The starting design is a 123-residue nanobody directed against a nitroreductase domain-containing protein.

Target sequence: MTNMDSIDFLEFVSSRQSVRAYDTNRPVEKEKIERILETARLSPSACNAQPWHIIVVDDPVIKNRVADATSARALGMNHFTKQAPVHLVLVEEKVNLSSGIGGWVKQKDYAQMDLGVIAAHIVLAAHAEGLGSCILGWFNEPAMREILSIPDSKRVWLDITIGYSTQSLREKKRKQINEIVSYNGYKKG

Starting nanobody sequence: QVQLVESGGGLVQAGGSLRLSCAASGATNGLNLMTWFRQAPGKEREFVAAVIKLAGFTTYLPSVKGRFTISRDNAKNTVYLQMSSLKPEDTAVYYCGGRERRKGFYQKPKMYWGQGTQVTVSS

Predicted starting complex, target first:
Amino acid sequence: MTNMDSIDFLEFVSSRQSVRAYDTNRPVEKEKIERILETARLSPSACNAQPWHIIVVDDPVIKNRVADATSARALGMNHFTKQAPVHLVLVEEKVNLSSGIGGWVKQKDYAQMDLGVIAAHIVLAAHAEGLGSCILGWFNEPAMREILSIPDSKRVWLDITIGYSTQSLREKKRKQINEIVSYNGYKKG
Amino acid sequence: QVQLVESGGGLVQAGGSLRLSCAASGATNGLNLMTWFRQAPGKEREFVAAVIKLAGFTTYLPSVKGRFTISRDNAKNTVYLQMSSLKPEDTAVYYCGGRERRKGFYQKPKMYWGQGTQVTVSS
């Protein structure tokens, strides 16, 4: 049996899906969260700025308040977030560039891109631990700051639910590869 | 408890076609990766094709790419290998393989194999 290692990783990725139903009777082991956080810590960032702070929300009372801040949205019934025993809340940290060059080249929003990168590491690492996850980018941000004692000057970009899934896997619906990829120039498929 | 049963092999002239079937039974809901391997007398078992059901992704041994097509019928829990433009060097016992979905990176996947079906391509 040859060349199965690359297929193994793709097969692994194929089964990582956003989870919107969790087992409320099954806690998440602290060691699994620790490994997820280590994977997150190793995420790359522009200029190695690491413009993130992760708040681990695992206290049941605080977790339920955080979940409530996310539940007033999408479809009017966002009860699944309260089912997750752990939330990882991602806060943007200011970049302290000591080089003058850093201040001259501000053509893209690198912090938001970096937060997307660390979120991808988090959800893949959760999947590696046998856990489900879901990334939420829309919630009551002022309430989140109050609940978690986050300074008003800081942006809260993402909330990631983590727990054991009760949801069946489905075949992923994605655009064809030729709709999202071109070679040596921009070309629509 | 998962069983894989191949069928559709036989004798065919060079340039001909065959369709192999692999019917899965038992607790098959966890099988995401399905494969075909082949083994000619005196040779090692050789990868031929694979499909990842959840992704709809297929991949092939270079020497059969363009001649063989792997496909599936999820309602019947069956995977097919359509073989065209057959050559004498395609002569082998063809094995269907199925692997449980990984529920975590550290879980070792359980692999199931069928008994094989003989394909003989005469010149």
């Amino acid at each position: 049996m040859t060349n199965m290692d690359s297929i193994d990783f793709l097969e692994f990725v194929s089964s990582r899906q956003s989870v919107r139903a969790y087992d409320t009777n099954r806690p998440v082991e602290k060691e699994k969260i620790e490994r997820i956080l280590e994977t997150a810590r190793l995420s790359p960032s522009a200029c190695n700025a690491q413009p993130w702070h992760i708040i681990v929300v695992d206290d049941p009372v605080i977790k339920n308040r955080v979940a409530d801040a996310t539940s007033a949205r999408a479809l009017g019934m966002n009860h699944f977030t309260k089912q997750a025993p752990v939330h990882l809340v991602l806060v943007e940290e200011k970049v302290n560039l000591s080089s003058g060059i850093g201040g001259w080249v501000k053509q893209k929003d690198y912090a938001q891109m970096d937060l997307g990168v660390i979120a991808a590491h988090i959800v893949l690492a959760a999947h590696a631990e046998g856990l489900g996850s879901c990334i939420l980018g829309w919630f009551n941000e002022p309430a989140m700051r109050e609940i978690l004692s986050i300074p008003d000057s800081k942006r809260v970009w993402l909330d990631i639910t983590i727990g054991y899934s009760t949801q069946s896997l489905r075949e992923k619906k994605r655009k064809q590869i030729n709709e999202i990829v071109s070679y040596n120039g921009y070309k629509k498929g | 408890q998962v069983q894989l049963v191949e069928s559709g092999g036989g004798l065919v002239q060079a340039g001909g076609s065959l369709r192999l079937s692999c019917a899965a039974s038992g607790a098959t809901n966890g099988l995401n990766l399905m494969t075909w391997f082949r083994q000619a007398p005196g040779k090692e078992r050789e990868f031929v094709a694979a499909v990842i059901k959840l992704a709809g992704f297929t991949t092939y041994l270079p020497s059969v790419k363009g001649r063989f097509t792997i496909s599936r019928d999820n309602a019947k829990n069956t995977v097919y290998l359509q073989m065209s433009s057959l050559k004498p060097e395609d002569t082998a016992v063809y094995y269907c393989g199925g692997r449980e979905r990984r529920k975590g990176f550290y879980q070792k996947p359980k692999m199931y194999w069928g008994q094989g079906t003989q394909v003989t391509v005469s010149s």

All structures and binding outcomes described here are computational predictions, not measurements. Residues are numbered sequentially along each chain, not by an antibody scheme.

The nanobody sits across the target's N-terminal helical region. Its Leu33, Phe47 and Thr59 lie against target Ile7, and its Ile52 and Phe57 cover target Leu10. Binder Asn32 hydrogen-bonds to target Glu11 and Ser14, while binder Leu54 reaches the target loop spanning Leu169 to Lys172. Salt bridges join binder Arg72 to target Glu171 and binder Arg99 to target Asp8, and binder Phe105 forms a backbone hydrogen bond with target Ala128. Each step alters the baseline, the best design up to that point.

## Step 1: Leu31Ile

Leu31Ile replaces a CDR1 residue that has no lasting contact with the target. The variant outperforms the starting design in silico and becomes the baseline. Ile31 is also out of contact, and binder Arg101 leaves target Ser15. The contacts do not explain the gain, although a β-branched side chain may help set the loop's shape.

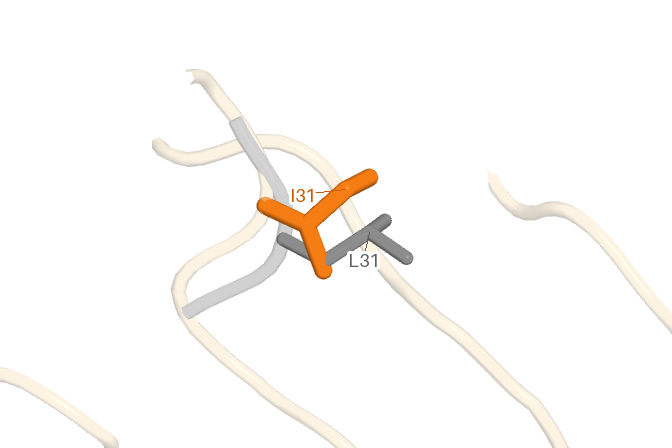
Leu31Ile is shown with the old side chain in gray and the new one in orange; target residues, blue in these close-ups, are too distant to be drawn. Here and below, any dashes link polar atoms that lie close in one sampled model; the discussion ignores those that don't recur across predictions.

## Step 2: Gly104Ser

Gly104Ser falls in CDR3, where the glycine grazes target Phe12, His127, Ala128 and Gly130. The result is a predicted gain, and the change is carried forward. Ser104 brushes the same residues as well as target Glu129, and its neighbor Phe105 now rests against target Phe12. Replacing a flexible glycine may steady this part of the loop.

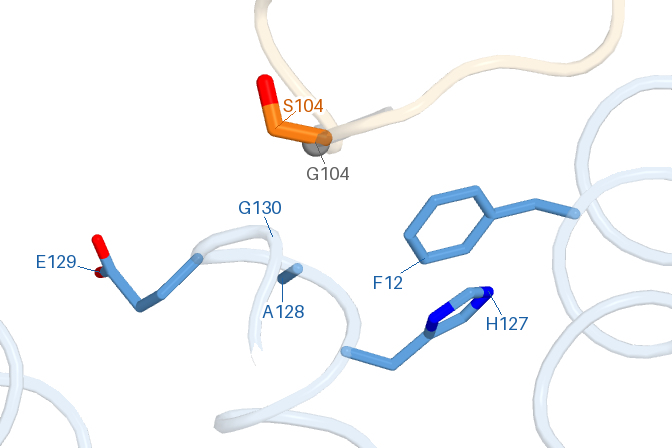
Gly104Ser is shown beside target Phe12, His127, Ala128, Glu129 and Gly130.

## Step 3: Phe105Gln

Phe105Gln removes a CDR3 ring that lies against target Phe12 and Ala128, at the position whose backbone bonds to Ala128. A large predicted loss follows, so the baseline stands. Gln105 keeps the backbone bond and hydrogen-bonds to target Glu129, but neither it nor binder Arg102 covers target Phe12. Binder Arg99 also loses the salt bridge it has in the baseline to target Glu11. In this sequence context, the new polar bond apparently cannot offset the lost contacts.

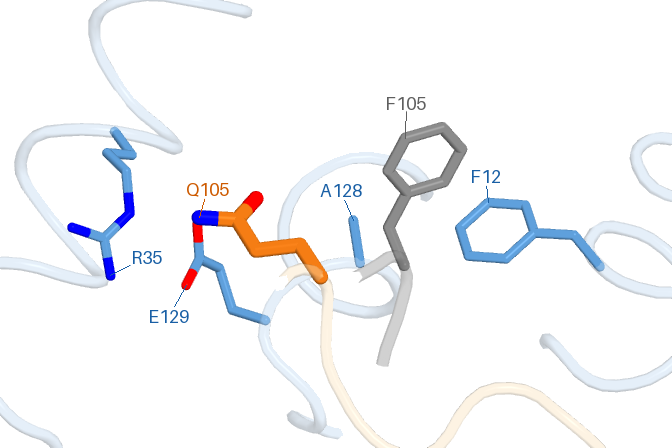
Phe105Gln is shown with target Phe12, Arg35, Ala128 and Glu129.

## Step 4: Arg102Ile + Lys103Pro + Ser104Gly

Arg102Ile + Lys103Pro + Ser104Gly rewrites a stretch of CDR3. Arg102 leans on target Phe12, while Lys103 and Ser104 skim the target around His127 and Gly130. The variant underperforms in silico by a wide margin and is dropped. Ile102 and Pro103 hold no contact, and Gly104 only grazes target Gly130. This stretch seems to have pulled away, though no single change can be blamed.

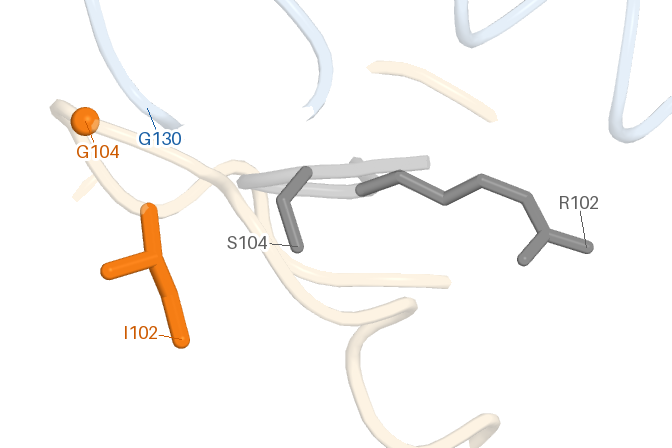
Ser104Gly and Arg102Ile are shown near target Gly130, with the old binder laid onto the new pose.

## Step 5: Arg99Pro

Arg99Pro replaces the CDR3 arginine that forms salt bridges with target Asp8 and Glu11. The change is predicted to be harmful and is not kept. Pro99 does not engage the target, and binder Thr59 leaves target Ile7 as binder Leu33 moves onto it. The acidic face of the helix probably needs a positive partner, although proline may also distort the loop.

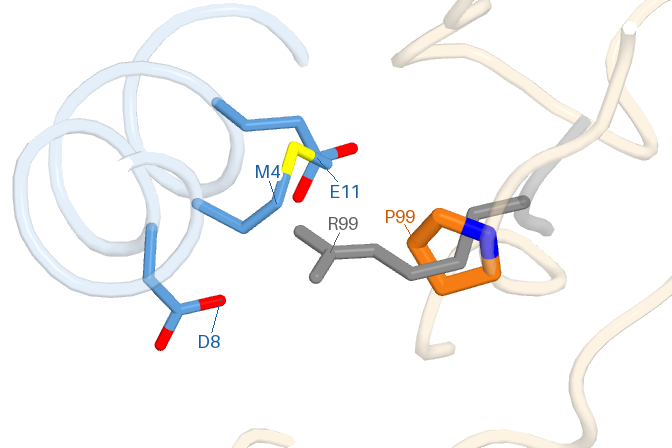
Arg99Pro is shown with target Met4, Asp8 and Glu11.

## Step 6: Ser104Asn

Ser104Asn enlarges the CDR3 residue that lightly touches target Phe12 and His127 through Gly130. It is predicted to be harmless, with no clear benefit, so serine stays. Asn104 settles against target Glu129. The position appears to accept either small polar side chain.

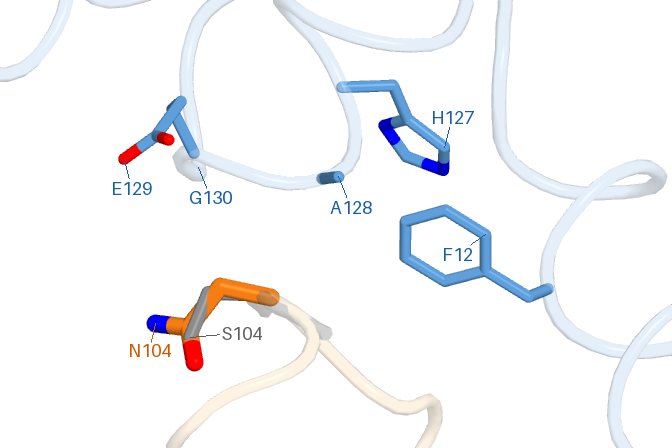
Ser104Asn is shown beside target Phe12, His127, Ala128, Glu129 and Gly130.

## Step 7: Asn32Gly + Leu54Phe + Ser104Ala

Asn32Gly + Leu54Phe + Ser104Ala alters all three CDRs. Asn32 hydrogen-bonds to target Glu11 and Ser14, and Ser104 makes only glancing contacts. Leu54 nestles among target Ser14, Ser15, Leu169 and Arg170, with a backbone bond to target Lys172. Together the changes bring a predicted loss and are discarded.

Gly32 has no side chain to make the hydrogen bonds. Phe54 retains target Leu169 and Arg170 but loses the serines and the backbone bond, while Ala104 sits much as serine does. The losses at binder positions 32 and 54 plausibly outweigh a new hydrogen bond from binder Asn74 to target Glu171, but their effects cannot be separated.

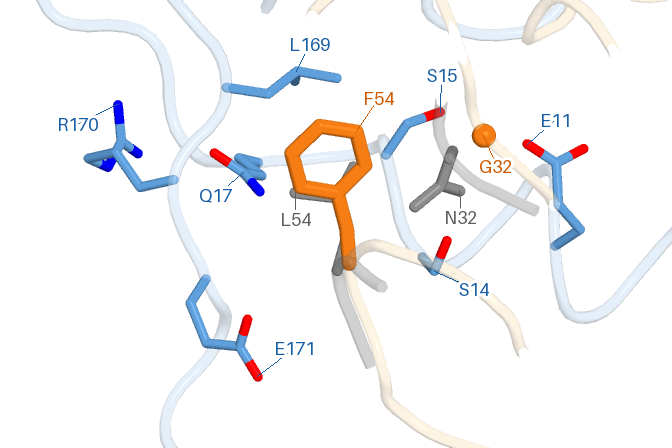
Leu54Phe and Asn32Gly are shown with target Glu11, Ser14, Ser15, Gln17, Leu169, Arg170 and Glu171.

## Step 8: Phe105Ala

Phe105Ala trims the CDR3 ring that contacts target Phe12 and Ala128 to a methyl group. This variant underperforms the baseline in silico and is set aside. Ala105 no longer reaches target Phe12, the likely cost here. It does stay against target Ala128 with the backbone bond intact, and binder Tyr106 gains contact with target Glu129, which may explain why the loss is smaller than in step 3.

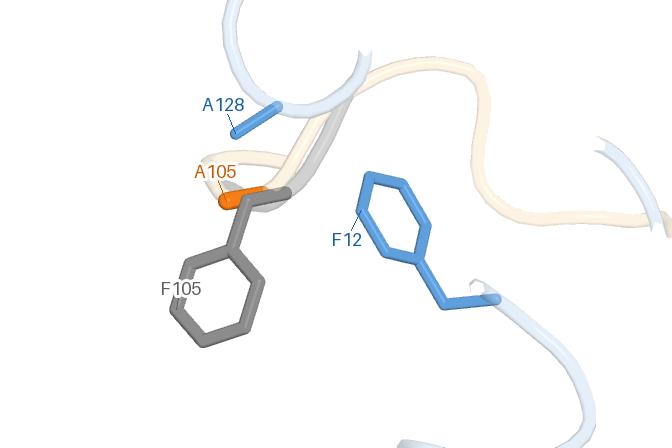
Phe105Ala is shown with target Phe12 and Ala128.

## Step 9: Gly30Asn + Phe57Tyr + Phe105Gln

Gly30Asn + Phe57Tyr + Phe105Gln combines the change from step 3 with changes in CDR1 and CDR2. Gly30 is out of contact, Phe57 covers target Leu10, and Phe105 meets target Phe12 and Ala128. The combination is predicted to be helpful and becomes the baseline.

Asn30 stays clear of the target, and Tyr57 still covers target Leu10. Gln105 now lies against target Ala128 while keeping the backbone bond. Binder Tyr106 hydrogen-bonds to target Arg35 and rests on target Glu129, although binder Arg99 gives up target Glu11. The tyrosine's new contacts may compensate for the missing ring at position 105. No individual change can be credited, and the contrast with step 3 shows that the effect of a substitution can depend on the rest of the sequence.

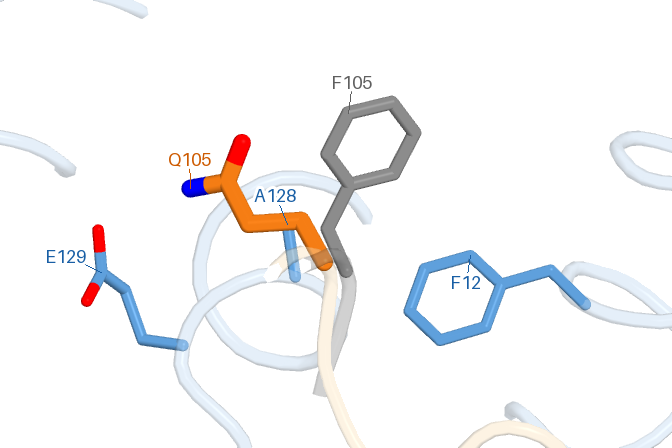
Phe105Gln is shown with target Phe12, Ala128 and Glu129.

## Step 10: Asn32Ile

Asn32Ile puts a hydrophobic side chain where the CDR1 amide hydrogen-bonds to target Glu11 and Ser14. The predicted loss is large, and the change is rejected. The variant cannot be placed reliably on the target, so its contacts are unknown. Isoleucine's side chain cannot form hydrogen bonds and would probably crowd these polar target groups without satisfying them.

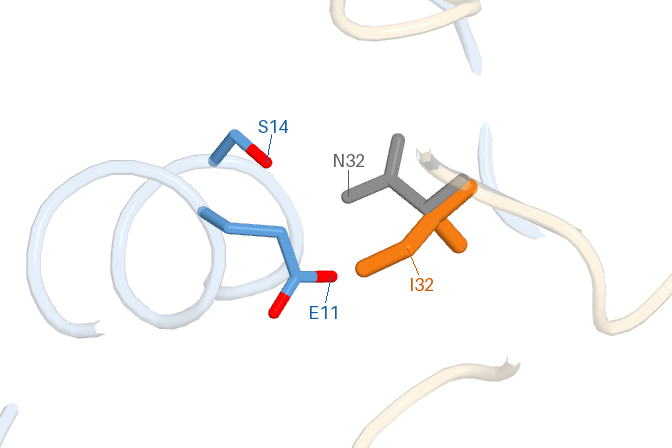
Asn32Ile is shown near target Glu11 and Ser14, with the variant laid onto the earlier design's pose.

## Step 11: Leu33Trp + Thr35Val + Lys103Ile

Leu33Trp + Thr35Val + Lys103Ile changes two CDR1 residues that now contact target Met4, along with a CDR3 lysine that grazes target Phe12, His127 and Gly130. The set is predicted to be very harmful, and the baseline is retained.

Trp33 spreads over target Met4, Ile7 and Glu11, while Val35 and Ile103 keep their predecessors' contacts. Binder Arg99 and Arg102 gain salt bridges, and binder Thr59 trades target Ile7 for a hydrogen bond to target Asn3. These mostly added contacts do not account for the loss. The bulky indole may displace the helix, or the lysine's charge may be missed.

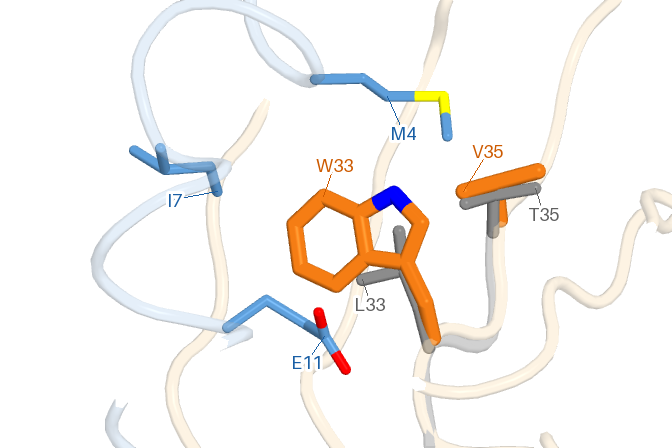
Leu33Trp and Thr35Val are shown with target Met4, Ile7 and Glu11.

## Step 12: Ala50Ile + Lys103Ile + Tyr106Phe

Ala50Ile + Lys103Ile + Tyr106Phe makes three positions more hydrophobic. Ala50 in CDR2 just reaches target Ile7, Lys103 skims the target near His127, and Tyr106 in CDR3 hydrogen-bonds to target Arg35 and Glu129. In silico the variant underperforms severely and is not carried forward.

Phe106, lacking the hydroxyl, loses those bonds and only brushes target Arg35. Ile50 and Ile103 make faint contacts, and binder Leu33, Thr35 and Phe37 all leave target Met4. Both the missing hydroxyl and the disturbed pocket around the methionine are plausible causes.

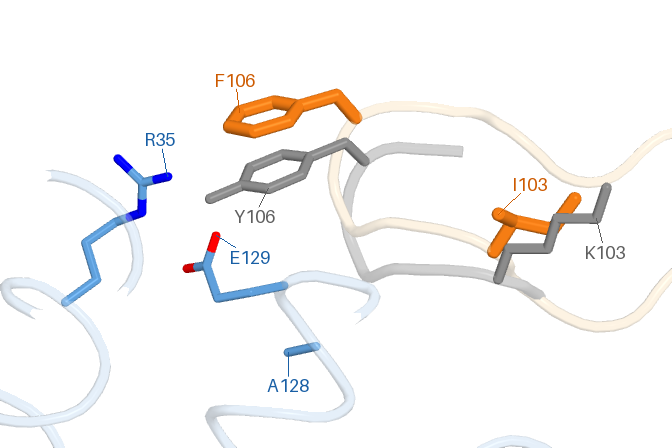
Tyr106Phe and Lys103Ile are shown with target Arg35, Ala128 and Glu129.

## Step 13: Asn32Ser + Ala50Tyr + Thr59Val

Asn32Ser + Ala50Tyr + Thr59Val alters the CDR1 partner of target Glu11 and Ser14 and two CDR2 residues beside target Ile7, which Ala50 grazes and Thr59 rests against. The outcome is a large predicted loss, leaving the baseline in place.

Ser32 still bonds to target Glu11 but not to Ser14. Tyr50 presses against target Met4 and Ile7, Val59 loses contact, and binder Leu54 slips off target Arg170. Serine may be too short to bridge its partners, and tyrosine may shift the helix, but neither effect is isolated.

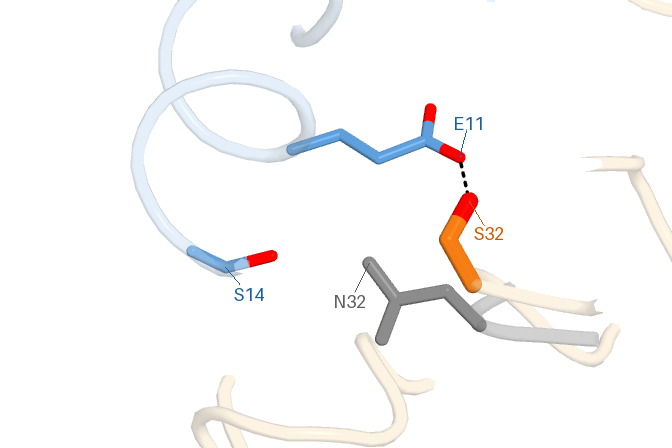
Asn32Ser is shown with target Glu11 and Ser14.

## Step 14: Tyr57Gly

Tyr57Gly removes the CDR2 ring that covers target Leu10. The change is predicted to be harmful and is dropped. Gly57 only brushes target Ile7, and binder Leu54 loses target Ser14 and Arg170. The ring probably both shields the leucine and helps hold CDR2 in position.

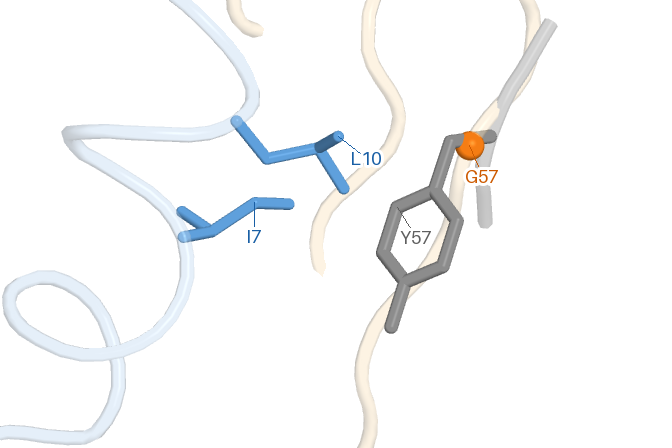
Tyr57Gly is shown with target Ile7 and Leu10.

## Step 15: Lys103Asn

Lys103Asn removes the charge from a CDR3 residue in slight contact with target Phe12, His127 and Gly130. It yields a predicted loss, and lysine is kept. Asn103 still grazes target His127 and Gly130, so the contacts explain little. The lysine's length or charge may matter, which would also fit steps 4, 11 and 12. Binder Arg99 regains target Glu11, as it does in steps 11 to 14, so that salt bridge alone does not mark a better design.

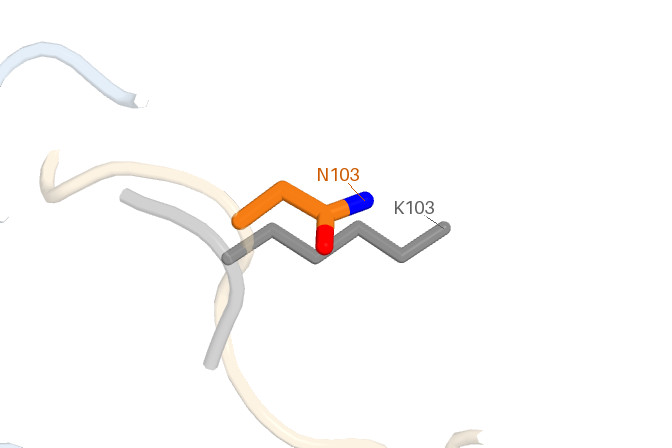
Lys103Asn is shown with no target residue close enough to be drawn.

## The final design

The best design is the baseline from step 9, carrying Gly30Asn + Leu31Ile + Phe57Tyr + Gly104Ser + Phe105Gln. It far outperforms the starting design in silico, and its interface is predicted with confidence.

Final nanobody sequence: QVQLVESGGGLVQAGGSLRLSCAASGATNNINLMTWFRQAPGKEREFVAAVIKLAGYTTYLPSVKGRFTISRDNAKNTVYLQMSSLKPEDTAVYYCGGRERRKSQYQKPKMYWGQGTQVTVSS

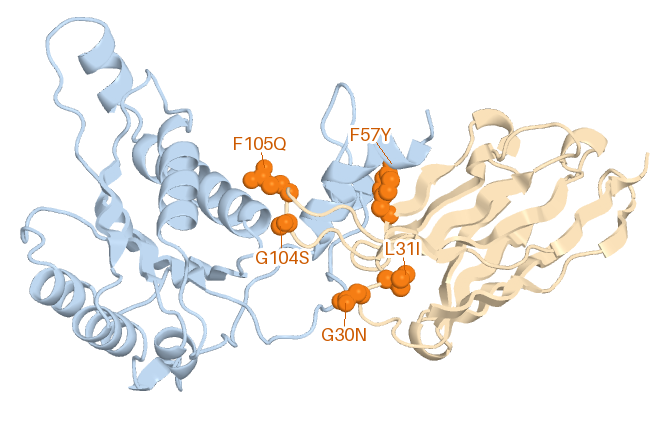
The final complex is shown with the target in pale blue, the binder in pale orange and the side chains that differ from the start as orange spheres.

## What the predictions favor

Along the target's N-terminal helical region, the predictions favor a close hydrophobic fit. Binder Leu33, Thr35, Phe37, Phe47 and Met111 surround target Met4, Ile52 and Thr59 meet target Ile7, and an aromatic ring at binder position 57 covers target Leu10. The polar face is best served by Asn32, bridging target Glu11 and Ser14, and by the positive charge of Arg99 opposite target Asp8.

Beside this region, binder Leu54 fits between the helix and the loop at target Leu169, while framework Arg72 and Asn74 engage target Glu171. In CDR3, the predictions favor Lys103, a small polar residue at 104 and a backbone bond from position 105 to target Ala128. They also favor Tyr106, whose hydroxyl can pair with target Arg35 and Glu129, and Arg102 against target Phe12, though neither is tested alone.

The predictions argue against a hydrophobic residue at binder position 32, proline at 99, glycine at 57, and removing the ring at 105 without accompanying changes. Larger side chains at 33, 50 and 54 also appear unfavorable, although that evidence comes only from combined changes.